# Minibinder design review: antibiotic biosynthesis monooxygenase

The target is an antibiotic biosynthesis monooxygenase from Parachlamydiales.

Target sequence: MFAVIYRGYVKTGCEAYYLECWTTVASYFVEECGALGSTLHKTDEGMWIAYSKWPDKATRDALWSSGKGEANAKLPLHVQEAINGLKLCLEEEKLLPEICMEVLEEIAPRRF

Starting binder: QEPRFTMLEMVSYLKEKYGINSSDDKKFFESFLAKAQEVYEKNNSKTISESELEAIIEEVKKEQ

The two are predicted to dock like this:
């Protein structure tokens, strides 16, 4: 099982658009693309953090074209537009690399 | 009743009606999104009316 953390800062005044775009993309990935769940967080310090789970890294990577953050042209247009909205809303000067992880153990109220 | 728009629908509306897109008009879009968010908060709603949307467009045009 693969997990990834995305981190960044949302431009002041773009929070609502970012959230709508994120919800659109994350919902599509869970419903149509085999994602195993996603959670969006905001820290007390103002960082926006997404945690997402996938069966494997290859399943996640198939949704992206050649570069990080570049949508696969086969995604629905409304999903591609939402991905562009995420990019618009992020502070480019504060971009952080993703953190790719292997899930070793998970203890949760819900069983898999 | 006049149409109501989500944020994503407003972005489509700008492109289709005014030829305004996020890649070429970034300053306009940032101002537009901030004003749209204020209207959301004022109305306690996730949608904006066409009248409100057009008023925001005019306000941002005056600032540019």
């Amino acid at each position: 099982m693969f997990a990834v953390i995305y981190r960044g800062y949302v431009k002041t005044g773009c929070e609502a658009y970012y959230l709508e775009c994120w919800t659109t993309v994350a919902s599509y990935f869970v419903e149509e693309c085999g994602a195993l769940g996603s959670t969006l967080h905001k820290t007390d310090e103002g960082m926006w953090i997404a945690y997402s789970k996938w069966p494997d890294k290859a399943t996640r990577d198939a949704l992206w074209s050649s570069g990080k953050g570049e949508a696969n042209a086969k995604l629905p247009l409304h999903v591609q537009e939402a991905i562009n909205g995420l990019k618009l809303c992020l502070e480019e000067e504060k971009l952080l690399p993703e953190i790719c992880m292997e899930v070793l153990e998970e203890i949760a109220p819900r069983r898999f | 009743q006049e149409p109501r728009f989500t944020m994503l629908e407003m972005v489509s509306y700008l492109k289709e009606k005014y030829g305004i897109n996020s890649s070429d008009d970034k300053k306009f879009f940032e101002s537009f999104l901030a004003k749209a968010q204020e209207v959301y908060e004022k109305n306690n709603s996730k949608t904006i009316s066409e009248s409100e949307l057009e008023a925001i467009i005019e306000e941002v045009k005056k600032e540019q």

All structures and binding changes here are computed predictions, not measurements.

## The binder's first two helices

Checked M7I+L8K+E30D+Q37K in silico; it looks like a large downgrade from the starting design. The model cannot place the binder reliably, so the new contacts are unknown. Originally, binder M7 and L8 lie against target Y17 and E20, E30 pairs with target K11, and Q37 hydrogen-bonds to target E15 and A16. Putting lysine into L8's largely nonpolar site is one plausible cost.

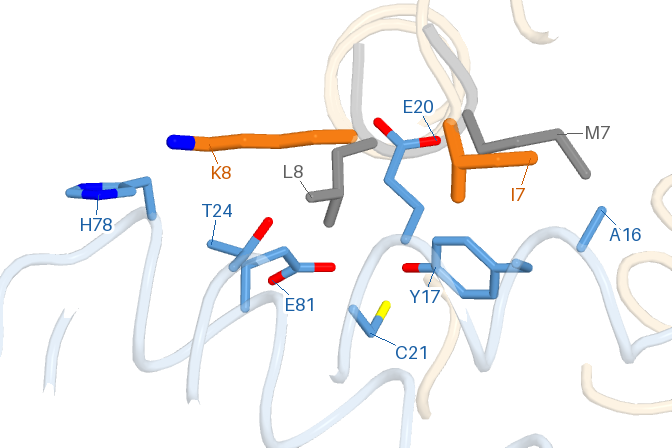
L8K and M7I overlaid on the earlier pose near target Y17, E20 and C21, with old side chains gray, new ones orange and target residues blue. Each close-up shows one of several predicted models, with close polar atoms joined by dashes; a bond that most other predictions lack is treated as absent in the text.

Logged E30D+L33F+Q37N+Y40R. Predicted affinity: worsened. Binder F33 still meets target C14 and Y17, and R40 only grazes target A16. D30 loses the salt bridge to target K11, while N37 trades the bonds to target E15 and A16 for one to the G13 backbone. Both are a carbon shorter than before, which suggests that reach matters.

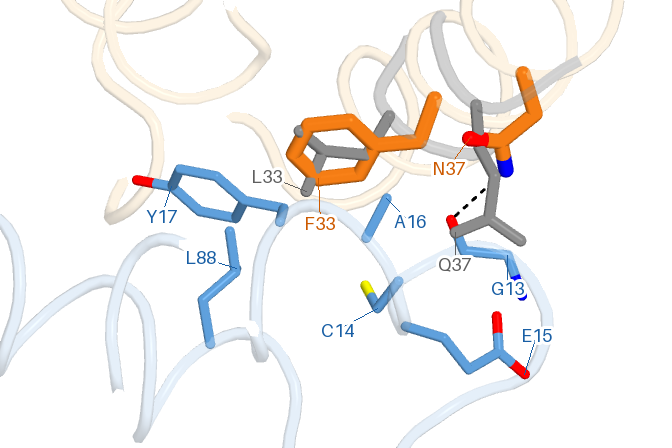
L33F and Q37N beside target G13, C14, E15, A16 and Y17.

The model says V11P+K26R greatly weakens the interface. Binder P11 still touches target Y17, but proline lacks a backbone NH and may distort helix 1. R26 stays against target L88 and near the like-charged K11, without lysine's salt bridge to target E92. Either change could be responsible.

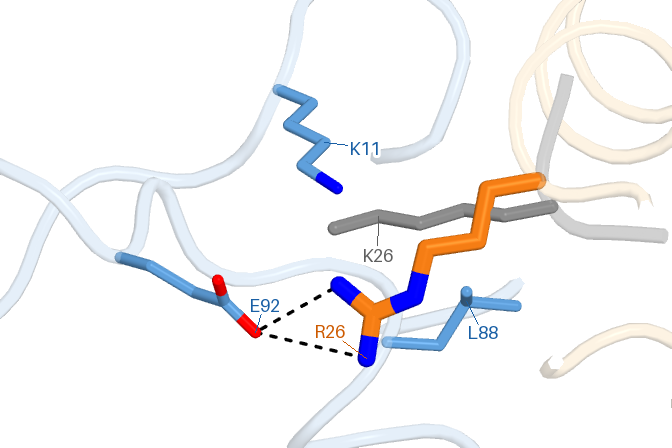
K26R with target K11, L88 and E92.

## Around target L88, E20 and G13

Checked S22V+A34P in silico; it looks like an upgrade, and becomes the working design. In a binder loop, valine rests against target L88, which serine only brushed, a sensible match of nonpolar surfaces. P34 stays against target G13 but gives up alanine's backbone hydrogen bond. Binder K15 gains a salt bridge to target E81, while E30 loses its own to target K11. The new L88 contact may explain the gain, though neither change is tested alone.

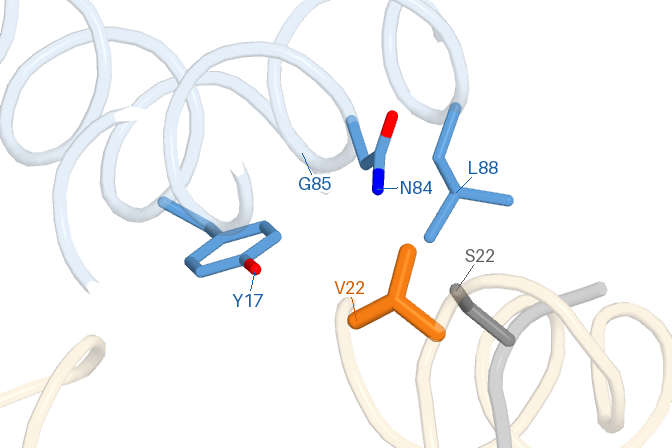
S22V near target Y17, N84 and L88.

Logged M7Q+K15Y. Computed affinity: lower than the working design's. Binder Q7 keeps methionine's contacts with target A16, Y17 and E20, but brings a polar group to them. Y15 cannot form the salt bridge to target E81 and finds no lasting partner. Binder E30 pairs with target K11 again, evidently without making up the difference.

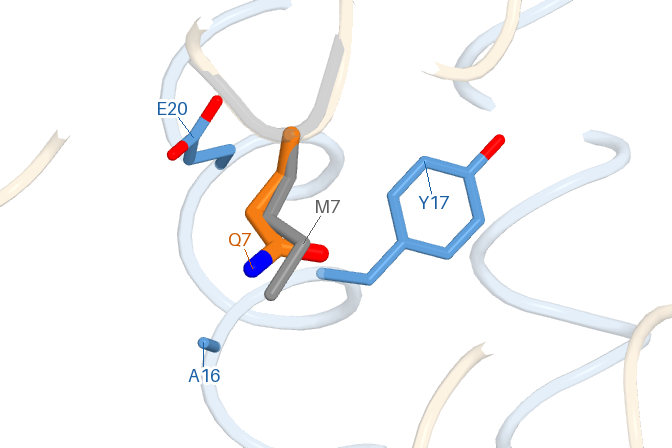
M7Q against target A16, Y17 and E20.

The model says Q37T+K46S weakens the interface severely. Binder Q37 had hydrogen-bonded to target E15 and to the backbone of E15 and A16, at the start of a target helix. Short, branched threonine makes none of these bonds. The binder shifts, and its V22, P34 and K15 contacts also go. Since K46 only skimmed target E20, position 37 is the likelier cause.

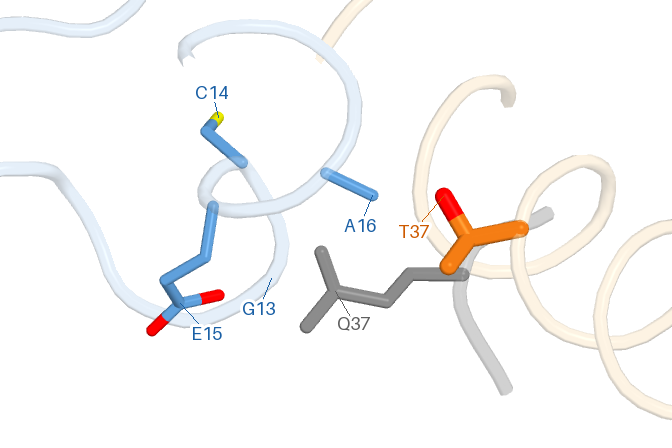
Q37T beside target G13, E15 and A16.

Checked L33V+P34H in silico; it looks like a wash, so the working design stays. Binder V33 still reaches target C14 and Y17, and H34 restores the backbone hydrogen bond to target G13. Elsewhere, binder L8 gains contact with target T24 and A82, and S23 bonds to target N84, while the V22 and K15 contacts lapse. These gains and losses may cancel.

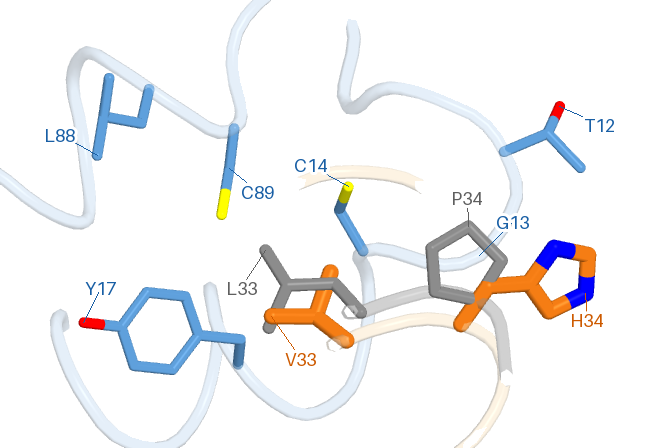
L33V and P34H near target G13, C14 and Y17.

## The L88 patch and the E15–A16 backbone

Logged V22Q+F29W. Predicted affinity: about maintained, and neither change is kept. Binder Q22 leaves target L88 to lie against N84 and hydrogen-bond to Y17 and the E81 backbone. W29 covers target L88 as phenylalanine did. This edge seems to accept a polar residue that finds partners, as well as a larger ring.

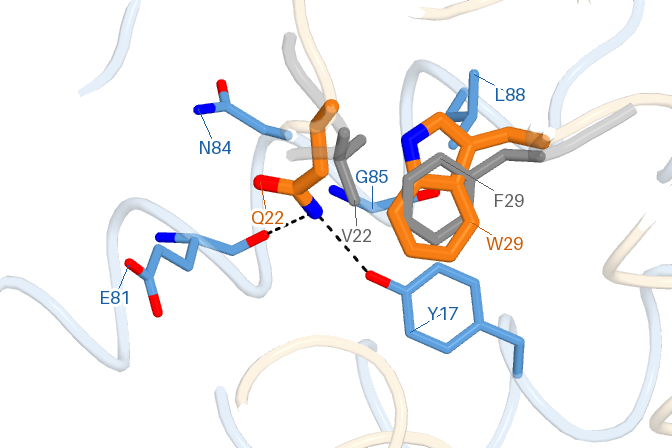
V22Q and F29W among target Y17, E81, N84 and L88.

The model says K26F+Q37R weakens the interface drastically. No trustworthy bound arrangement emerges. Binder K26 had leaned on target L88, which phenylalanine could in principle also do. Arginine is longer than Q37 and lacks its side-chain oxygen for accepting hydrogen bonds from the target backbone, so it may fit poorly at E15 and A16.

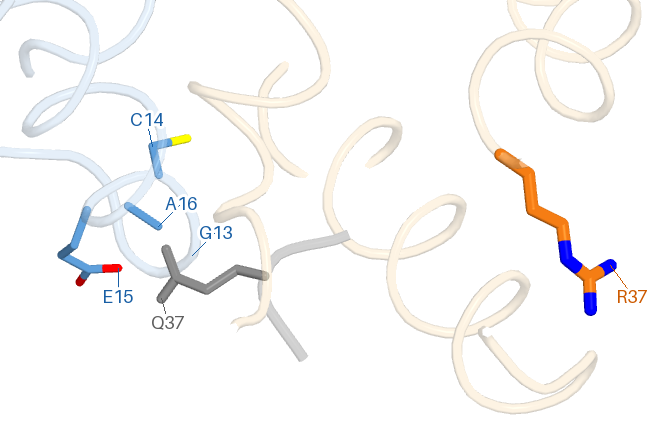
Q37R overlaid on the earlier pose beside target G13, E15 and A16.

Checked K26E+F29L in silico; it looks like a downgrade. Both binder positions still touch target L88, so the contacts alone do not explain it. Glutamate may be unwelcome near target E92, or leucine may cover L88 less fully than an aromatic ring.

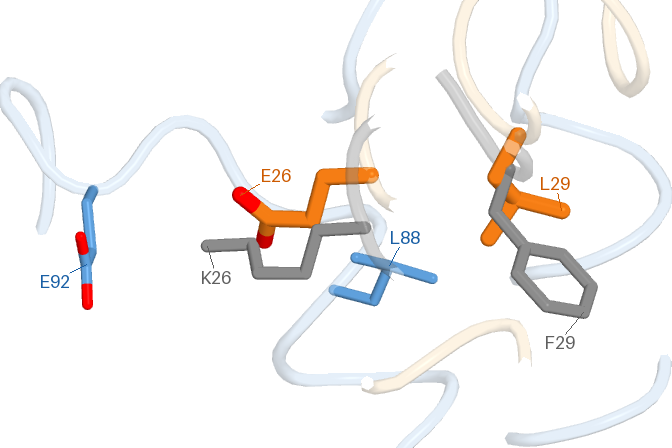
K26E and F29L with target L88 and E92.

Logged V11F+Q37H. Predicted affinity: much worse. The model finds no dependable way to seat the binder. Phenylalanine may crowd the place where binder V11 meets target Y17, and histidine's rigid ring may be unable to reproduce Q37's bonds to target E15 and A16.

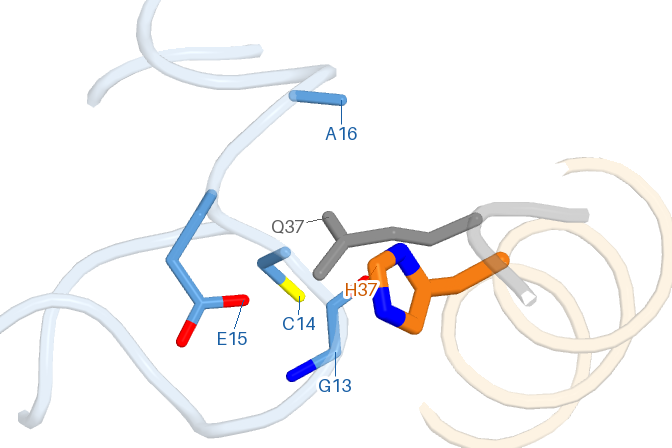
Q37H near target G13, E15 and A16.

## Outlying positions and the nonpolar core

The model says S45D+E50L strengthens the interface, and this becomes the working design. Binder position 45 is in a loop and 50 is in helix 3, and neither has a consistent target contact before or after. Contacts therefore offer no explanation, though an effect on the binder's own fold is possible.

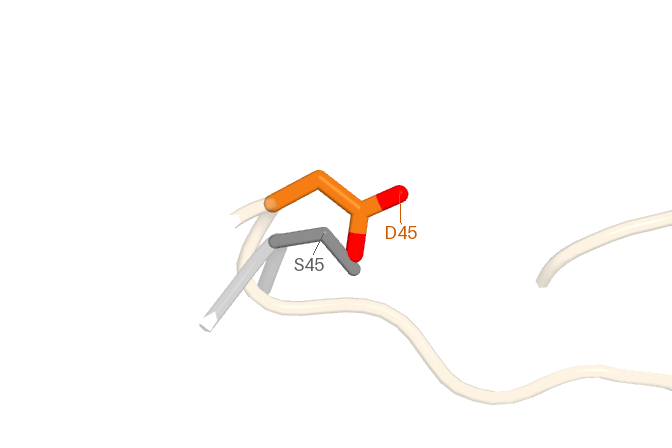
S45D, with no target residue close enough to draw.

Checked V11A+V22A+F29V+L33A in silico; it looks like a major downgrade. Every change shrinks a nonpolar binder side chain. A11 scarcely reaches target Y17, A22 leaves target N84 and L88, and A33 loses target C14 and Y17, though V29 still touches L88. Together they probably leave too little nonpolar surface buried.

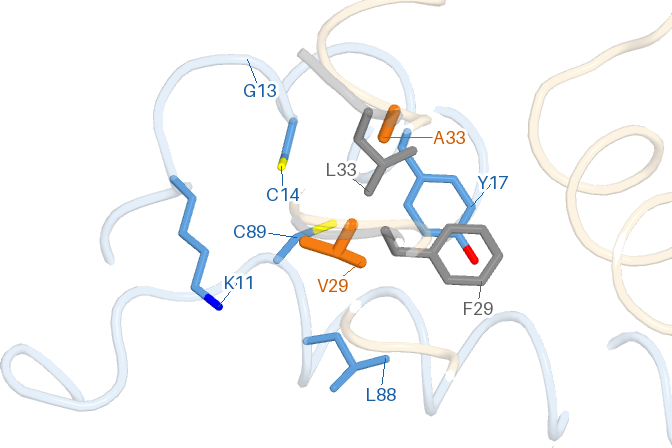
L33A and F29V near target C14, Y17 and L88.

Logged L8I+E30Y+S31A+E59A. Predicted affinity: improved, and all four changes enter the working design. Binder I8 keeps leucine's contacts with target E20 and C21 and adds Y17. Where E30 only grazed target K11, Y30 lies against K11 and L88 and hydrogen-bonds to the L88 backbone. Tyrosine suits such a site, with a ring for the aliphatic side chains and a hydroxyl for the backbone. Binder T6 also regains a hydrogen bond to target E20. Positions 31 and 59 stay clear of the target, making 8 and 30 the likelier contributors.

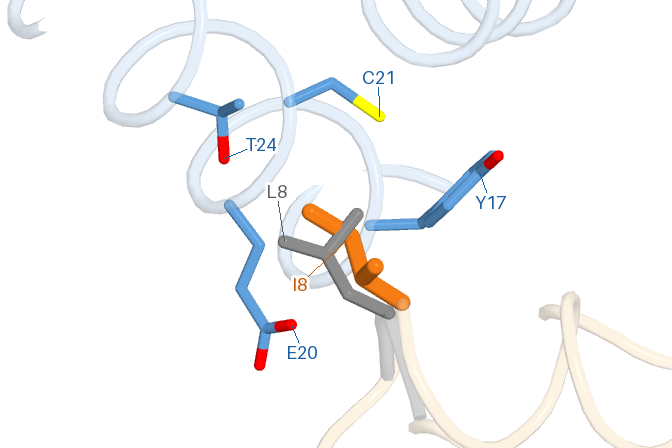
L8I against target Y17, E20 and C21.

## The face over target Y17 and G13

The model says V11Q+Y30F+L33A+Q37L sharply weakens the interface. It cannot settle on a bound position. F30 lacks the hydroxyl for bonding to target L88, and L37 has no polar group for target E15 and A16. Binder Q11 and A33 also reduce the nonpolar cover available for target Y17. Any of these could contribute.

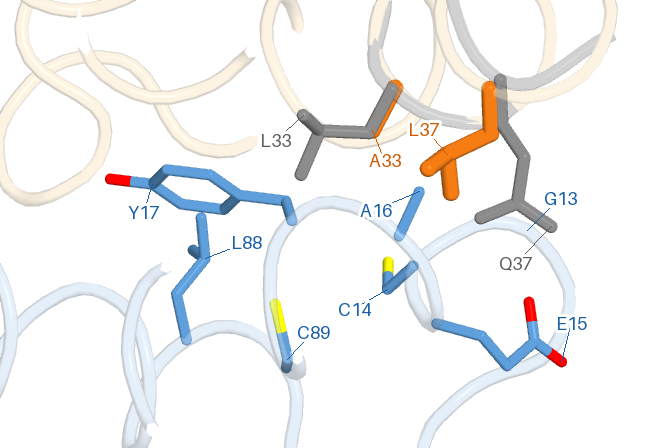
Q37L and L33A overlaid on the earlier pose near target C14, E15, A16 and Y17.

Checked V11I+L33V in silico; it looks about even, and is not carried forward. Binder I11 keeps its contact with target Y17, while V33 retains only C14. Binder F29 now touches Y17, perhaps compensating; S23 bonds to target N84, and V22 leaves target L88. Modest exchanges among aliphatic residues appear tolerable here.

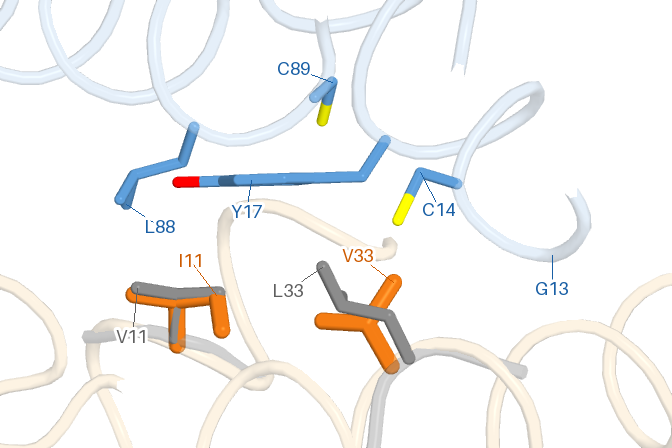
L33V and V11I beside target C14 and Y17.

Logged V11F+V22R+P34L+Q37K. Computed affinity: far lower. The prediction yields no credible complex to inspect. Larger side chains replace binder V11, V22 and P34, which sat against target Y17, L88 and G13 respectively, and lysine removes Q37's amide. Crowding and lost hydrogen bonds are both plausible causes.

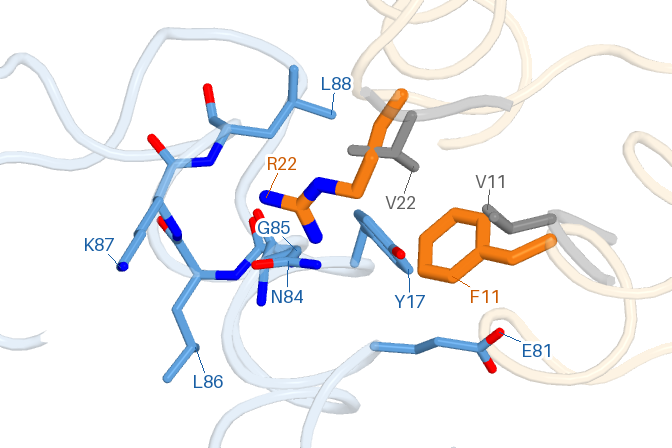
V22R and V11F near target Y17, N84 and L88.

## What this target wants

The best design carries S22V+A34P, S45D+E50L and L8I+E30Y+S31A+E59A. Its predicted binding is far better than the start's, with a confidently modelled interface.

Final binder: QEPRFTMIEMVSYLKEKYGINVSDDKKFFYAFLPKAQEVYEKNNDKTISLSELEAIIEAVKKEQ

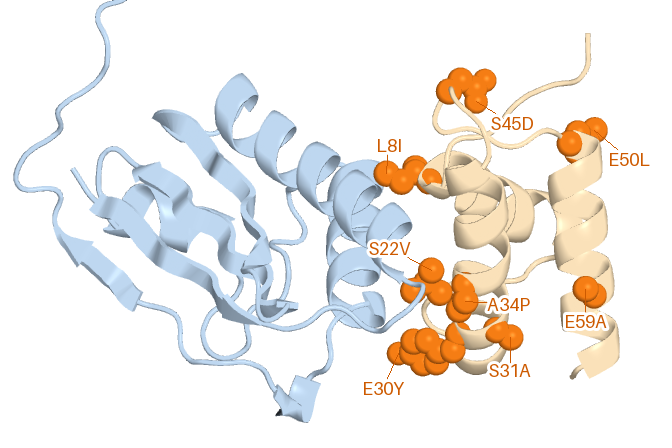
The final complex, with the target pale blue, the binder pale orange and side chains that differ from the start as orange spheres.

The predictions favor glutamine at binder position 37, hydrogen-bonded to target E15 and the E15–A16 backbone. Every design that replaces it fares worse, usually much worse, although each carries other changes too.

They also favor nonpolar cover over target Y17 and its neighbors: methionine at binder 7, isoleucine or leucine at 8, valine or isoleucine at 11, and leucine or valine at 33. Around target L88, the preferred set is valine at binder 22, lysine at 26, an aromatic ring at 29 and tyrosine at 30. Glutamine at 22 is tolerated alongside W29.

In the final model, binder P34 rests on target G13, T6 and Y40 hydrogen-bond to target E20, and K15 pairs with target E81. That salt bridge comes and goes without consistently tracking the outcome.

The predictions argue against replacing Q37, shrinking several nonpolar contacts at once, or putting proline, phenylalanine, alanine or glutamine at binder 11. Lysine at 8 and glutamate at 26 also appear only in poorer designs. Because all of these come in combinations, each is a caution about a likely cause.